# Side-chain changes in a minibinder against an ABM domain-containing protein

The target is an ABM domain-containing protein from Alphaproteobacteria.

Target sequence: MQQDAVIEWAPFRTKPGVTAEAVIAAADEVQKDFLAHQPGFVSRELLRGGDGEWTDLVVWESRAAVDAAMQKVADDPVCGRYFSLMDMGEHRTAAYSCLGG

Starting binder sequence: QLKRDDGGPPFIYFELDGDELRVIGYYYYNPETGKFEFVEVPADADPNDFVSEEEAEIIIRIAKRLLRRAR

In silico complex, binder last:
């Protein structure tokens, strides 16, 4: 059994008023200052969808590489600035837990 | 049944087997712990429960290109 690469699909929408240039610049900082230093990072492509819609597509060497990086993401200030451009709702996660049944 | 709106962040993870995607699971942000946590899915889970057919085609095409360039 060969070691299989893992592909990450991470879509997001930006907050109102966030420019494409701001997204591209922040994504580049994440790649240079965070992703490129993570063991097992292979490559990344930032995809642009409709207005304000984006997706990060990231290739990792292994599931272990993903897990190691994800343990650091929440506390990384460069990733934090990138996430601050995204339109994310904290209460929606808790509100949807009972819809699974 | 898992959807993008069932409480998890949309950090979805796949393996590529030839031209087919297999979904591994997803990371979601847990506000109670302040951390991302992983939820595994069954090996035979339908990728279309997580991404559209069009999105899956994009993922396969780009991931293959990125893997070839890394080598």
């Amino acid at each position: 059994m060969q070691q299989d690469a893992v592909i990450e699909w991470a879509p997001f929408r930006t907050k109102p008023g966030v420019t494409a240039e701001a997204v591209i610049a922040a994504a580049d900082e994440v790649q240079k200052d965070f992703l490129a230093h993570q063991p097992g990072f292979v490559s990344r492509e930032l995809l642009r969808g409709g207005d304000g819609e984006w997706t990060d597509l990231v290739v990792w060497e292994s599931r272990a590489a993903v897990d190691a990086a994800m343990q650091k993401v929440a506390d990384d200030p460069v990733c934090g600035r990138y996430f601050s451009l995204m339109d994310m709702g904290e209460h929606r996660t808790a509100a949807y837990s009972c819809l699974g049944g | 049944q898992l959807k993008r709106d069932d409480g998890g962040p949309p950090f979805i993870y796949f393996e590529l087997d030839g031209d087919e995607l297999r979904v591994i699971g997803y990371y979601y942000y847990n506000p109670e712990t302040g951390k991302f946590e992983f939820v595994e899915v069954p090996a035979d889970a339908d990728p279309n429960d997580f991404v559209s057919e069009e999105e899956a085609e994009i993922i396969i095409r780009i991931a293959k290109r990125l893997l070839r360039r890394a080598r």

All structures and binding effects described here are predicted by computation, and none has been measured.

## 1. D5N, A63E, L66K

With D5N, A63E and L66K, computed binding goes down relative to the starting binder, which remains the template. In the binder's helix, E63 places a charge against the target's nonpolar I7 and V59, while K66 leaves target V59 and hydrogen-bonds to target S43. The binder shifts, and its R65 loses a salt bridge to target E45. Charge on a hydrophobic surface is a likelier cause than the binder's peripheral N5.

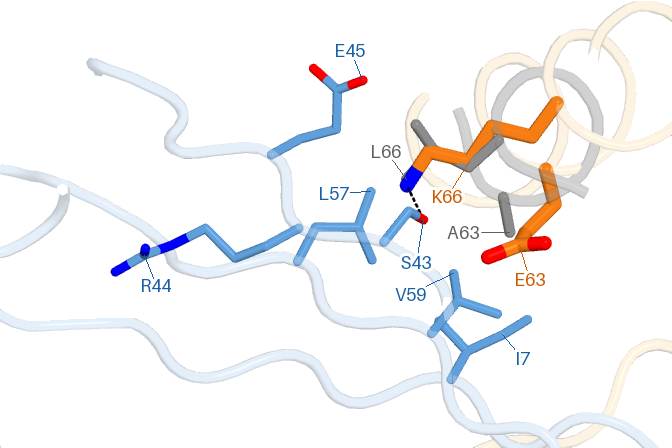
L66K and A63E near target I7, S43 and V59, with old side chains in gray, new ones in orange and target residues in blue. The close-ups each come from a single predicted structure, whose polar contacts are dashed; the description keeps to bonds found in a majority of the models.

## 2. Y13I, E15R, Y29F

Y13I, E15R and Y29F leave the prediction about level and are not kept. On the binder's first strand, I13 still rests against target V6 and E8 but gives up tyrosine's hydrogen bond to E8 and its contact with V66. Binder R15 removes a like-charge pairing with target D4 and hydrogen-bonds to the backbone of target Q3, which may compensate. Binder F29 only grazes the target.

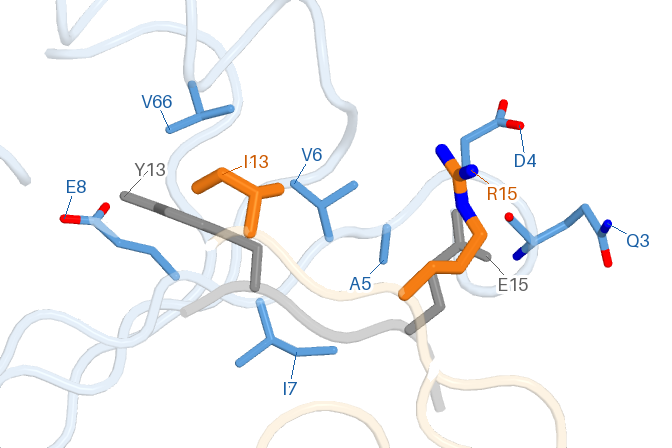
Y13I and E15R beside target Q3, D4, V6 and E8.

## 3. D5R, P10W, E40D

The predicted effect of D5R, P10W and E40D is neutral, so the template stands. The binder shifts, with its loop residue W10 lying against target H91 and its R5 finding no lasting partner. Shortening binder E40 to aspartate breaks a salt bridge to target R63. Either that bridge contributes little or the new packing offsets its loss.

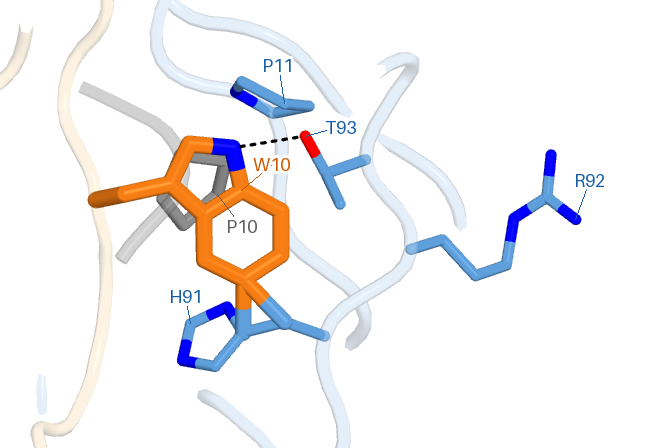
P10W among target P11, H91, R92 and T93.

## 4. Y13L, E40L, A63K

The design carrying Y13L, E40L and A63K comes out far behind in the prediction. Binder L13 cannot hydrogen-bond to target E8, L40 cannot pair with target R63, and K63 sets a long, charged side chain against target I7. Binder Y27 and L67 also lose their packing against target V66 and V59, respectively. Strands and helix are disturbed together, so no single change can be blamed.

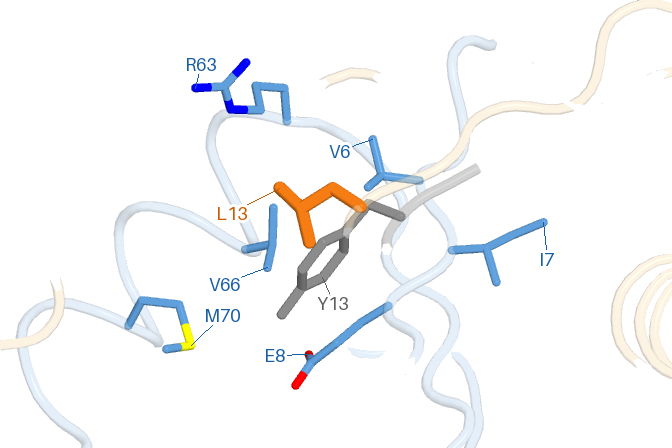
Y13L facing target V6, E8 and V66.

## 5. Y13R, F38D, L66I

Y13R, F38D and L66I make a poorer predicted binder. Binder R13 forms salt bridges with target E8 and D67, and I66 stays on target V59, but D38 loses the contact that phenylalanine makes with target R63. As the binder shifts, its F11 leaves target M70 and F83, and its Y27 leaves target V66. The new charge pairs apparently cannot repay the lost aromatic packing.

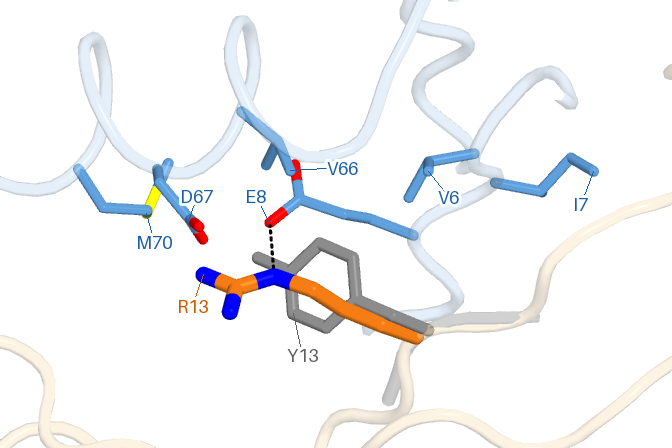
Y13R with target E8, V66, D67 and M70.

## 6. Q1M, P10E, Y13V

Computed binding goes down with Q1M, P10E and Y13V. Binder positions 1 and 10 make little or no contact before or after, which points toward position 13. The small valine keeps target V6 but no longer reaches E8 or V66. Binder I24 and Y27 also lose target V6 and V66, respectively, suggesting a looser fit across neighbouring strands.

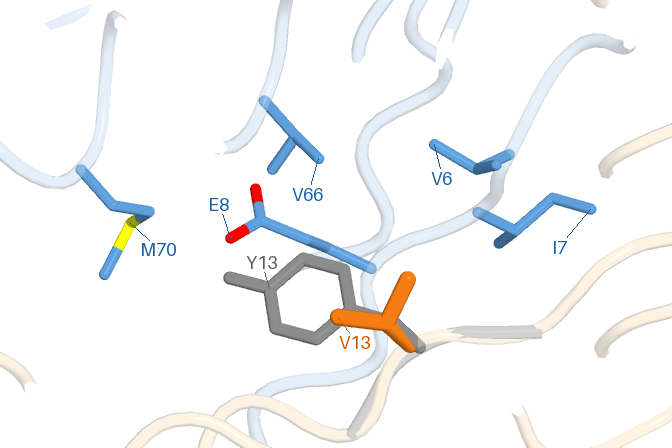
Y13V opposite target V6, E8 and V66.

## 7. D6R, I12L, A63Q

For D6R, I12L and A63Q, the predicted effect is negative. Binder L12 retains backbone hydrogen bonding with target W9 and adds packing there, while R6 stays free. Binder Q63 brings a larger, polar group to target I7. The binder shifts, separating its E40 from target R63 and its L67 from target V59, possibly because the helix is crowded.

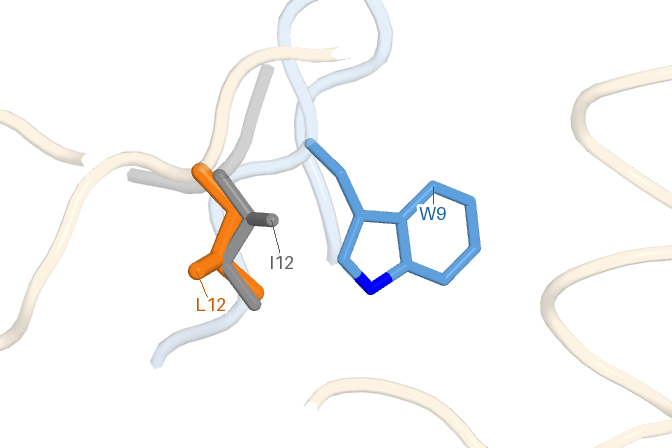
I12L next to target W9.

## 8. Y13K, E15R, I24E

Together, Y13K, E15R and I24E come out behind in the prediction. Binder R15 hydrogen-bonds to the target backbone at Q3 and D4, and E24 exchanges packing on target V6 for a salt bridge to target R63. Binder K13 lacks the hydrogen bond to target E8, and Y27 again loses target V66. Added polar contacts seem a poor substitute for the original fit.

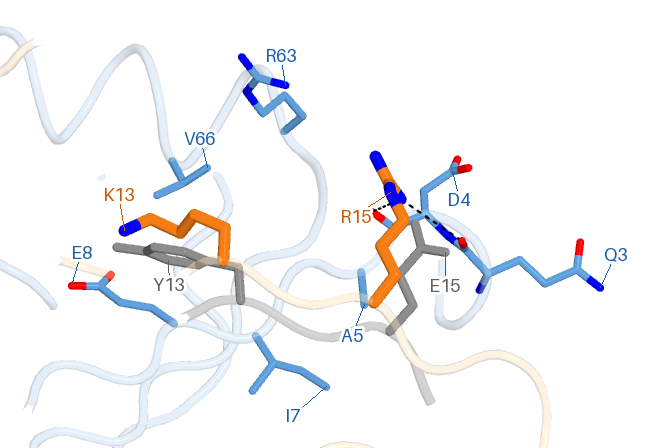
Y13K and E15R near target Q3, D4, E8 and V66.

## 9. Q1S, D17R, L67I

With Q1S, D17R and L67I, computed binding goes up, and this design becomes the template. On the binder's first strand, D17 has no stable partner, whereas R17 forms a salt bridge with target D4. Binder I67 preserves contact with target V59, neighbouring L66 gains target R44, and S1 stays free. Matching the target's charge without sacrificing packing plausibly explains the gain, although no change is tested alone.

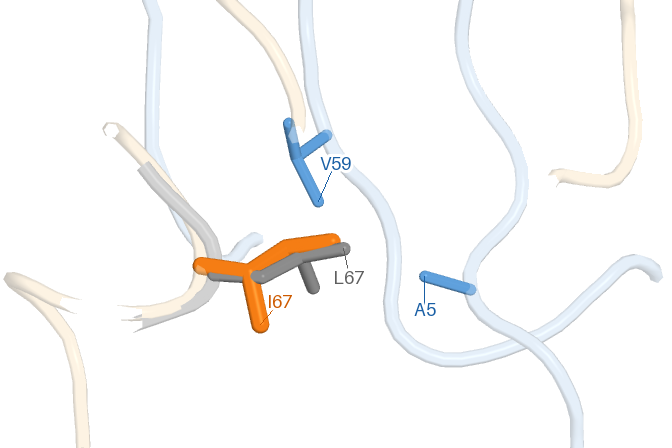
L67I beside target A5 and V59.

## 10. K3A, G8M, F14N

K3A, G8M and F14N give a much poorer predicted binder than the new template. Neither loop position makes steady contact before or after. Binder F14 pairs its backbone with target I7 and lays its ring against target W9, but N14 pairs with target A95 and S97 in a different binding arrangement. The aromatic side chain may help hold the strand against its original partner.

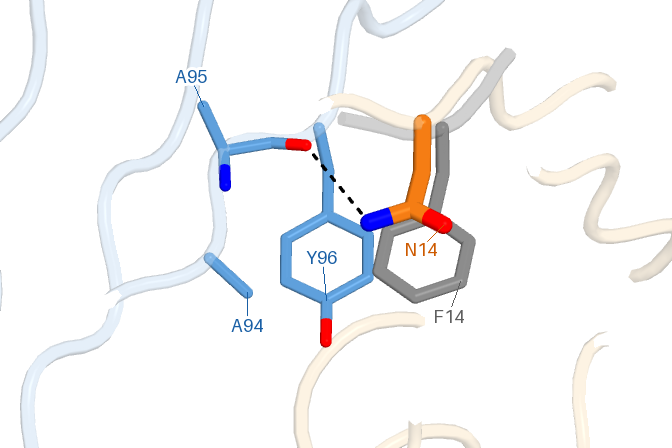
F14N near target A94, A95 and Y96, with the old binder superimposed on the new pose.

## 11. R4W, G34V, A63V

The predicted effect of R4W, G34V and A63V is negative. Binder W4 settles against target Y96, V34 skims target A74 as glycine does, and V63 reaches beyond target I7 to L57 and V59. However, binder L66 loses target R44 and I67 loses target V59. Even a modest hydrophobic enlargement at position 63 may displace the end of the helix.

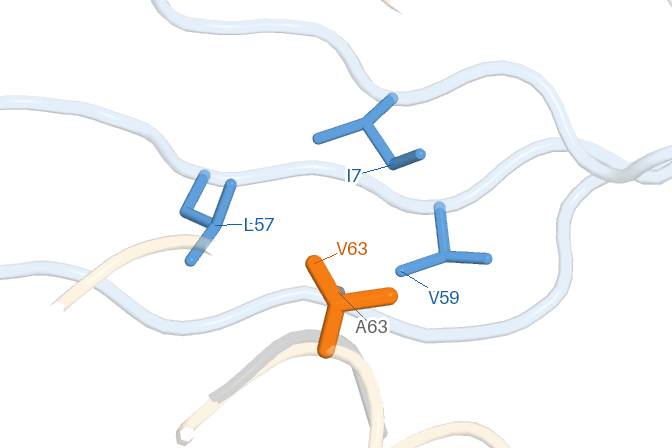
A63V against target I7, L57 and V59.

## 12. D5V, E55M, I59L

D5V, E55M and I59L leave computed binding essentially unchanged and are not carried forward. In the binder's helix, M55 and L59 cover target W9 as their predecessors do, and L59 also reaches target I7. Binder V5 merely brushes target H91. These helix positions appear to tolerate other side chains that offer an aliphatic surface.

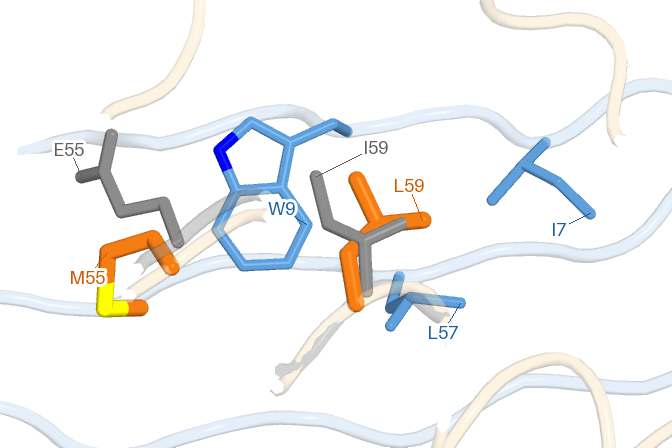
I59L and E55M around target I7, W9 and L57.

## 13. D6M, G7A, P10V

The design with D6M, G7A and P10V comes out ahead in the prediction and becomes the template. Binder P10 has only glancing contacts around target W9, whereas V10 packs against target Y96, and adjacent P9 gains target F83. Binder M6 lightly touches target M88 and Y96, while A7 stays free. The more hydrophobic loop probably fits this nonpolar patch better, but the credit belongs to the set.

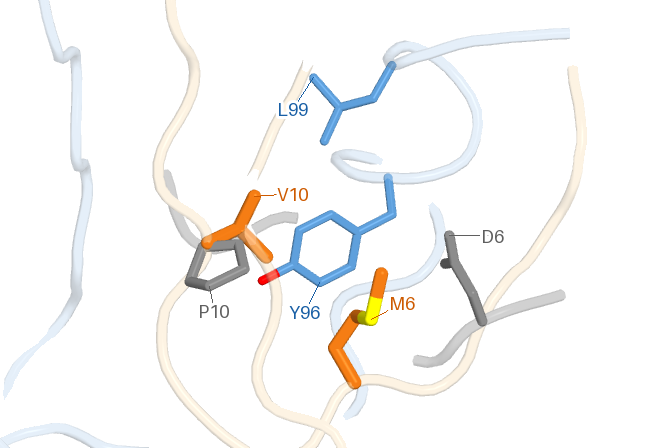
P10V and D6M with target Y96 and L99.

## 14. E15K, I59F, L66V

Computed binding goes down sharply with E15K, I59F and L66V. The bulkier binder F59 adds target I7 and L57 to its contact with W9, while the shorter V66 loses target S43 and R44. Binder I58 and F50 come away from target W9 and L99, respectively, and K15 makes only marginal contact. Enlarging one helix position while shrinking another may unseat the helix.

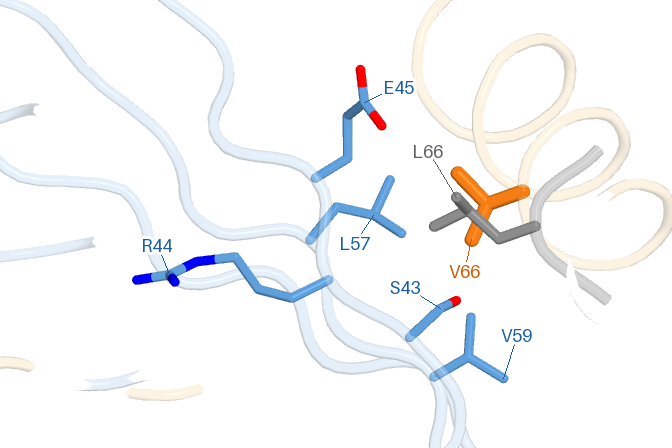
L66V facing target S43, R44, E45 and V59.

## 15. F11I, Y13F, D49E

F11I, Y13F and D49E yield a poorer predicted binder. Binder I11 no longer reaches target F83, and F13 lacks the hydroxyl that bonds to target E8. Binder Y27 loses packing against target V66 and D67, and E40 loses its salt bridge. Since binder position 49 stays peripheral, the strand changes are the likelier cause, despite new backbone pairing between binder L16 and target A5.

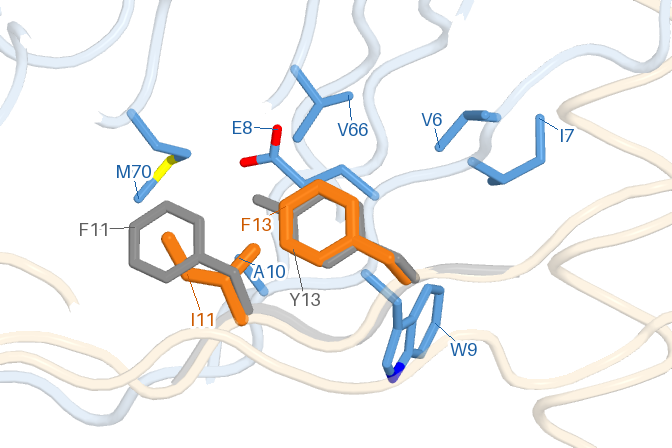
Y13F and F11I near target E8, A10, V66 and M70.

## 16. S1T, K3E, G18V

With S1T, K3E and G18V, the design falls behind in the prediction. Binder T1 grazes target G101, E3 loses lysine's faint contact with target T93, and position 18 remains unengaged. Elsewhere, binder V10 gains target H91 and E40 loses its bridge to target R63. These contacts do not clearly explain the result.

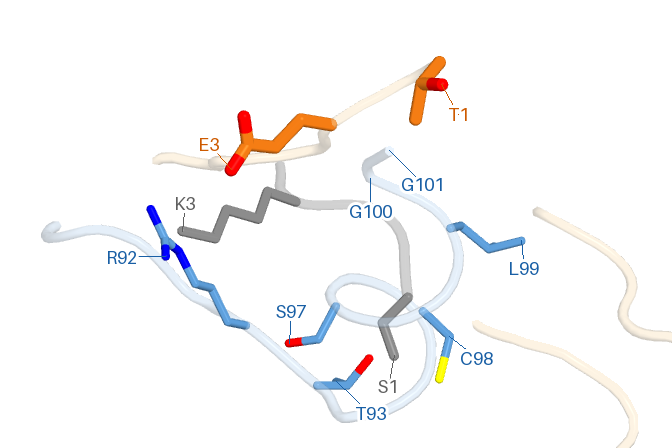
K3E and S1T near target T93, S97 and G101.

## What the predictions favor

The best predicted binder is design 13, which comes out ahead of the start and carries Q1S, D6M, G7A, P10V, D17R and L67I. Its interface is modelled with confidence.

Final binder sequence: SLKRDMAGPVFIYFELRGDELRVIGYYYYNPETGKFEFVEVPADADPNDFVSEEEAEIIIRIAKRLIRRAR

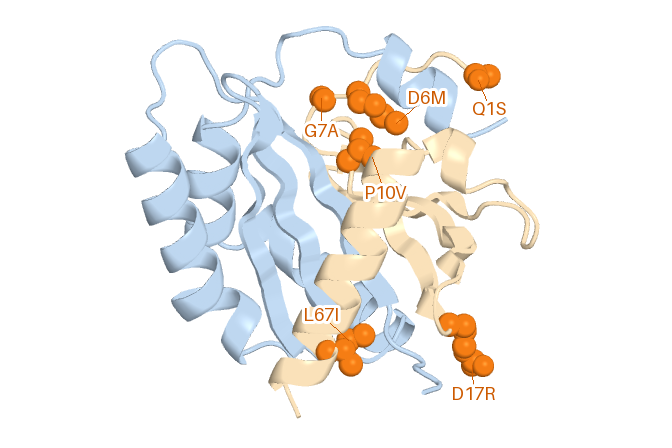
The final complex, with the target in pale blue, the binder in pale orange and side chains that differ from the start as orange spheres.

The predictions favor a binder strand whose positions 12 and 14 pair with the target backbone at W9 and I7, with aromatic side chains at 11, 13 and 14. Binder F11, Y27 and F36 together cover the target surface around V66, M70 and F83. Tyrosine is the safest choice at binder position 13. Only the isoleucine design holds level, and it alone among the replacements keeps binder Y27 on target V66.

On the binder's helix, the predictions favor aliphatic residues at 58, 59 and 62 against target W9, L47 and L57, followed by a small alanine at 63, leucine at 66 and isoleucine or leucine at 67. The predicted gains accompany changes at the margins, including binder R17 opposite target D4 and a hydrophobic loop with V10 against target Y96.

Because the changes come in groups, these preferences are inferences. They argue against enlarging binder A63, replacing L66, putting a small polar residue at 14, or trading established hydrophobic packing for new salt bridges.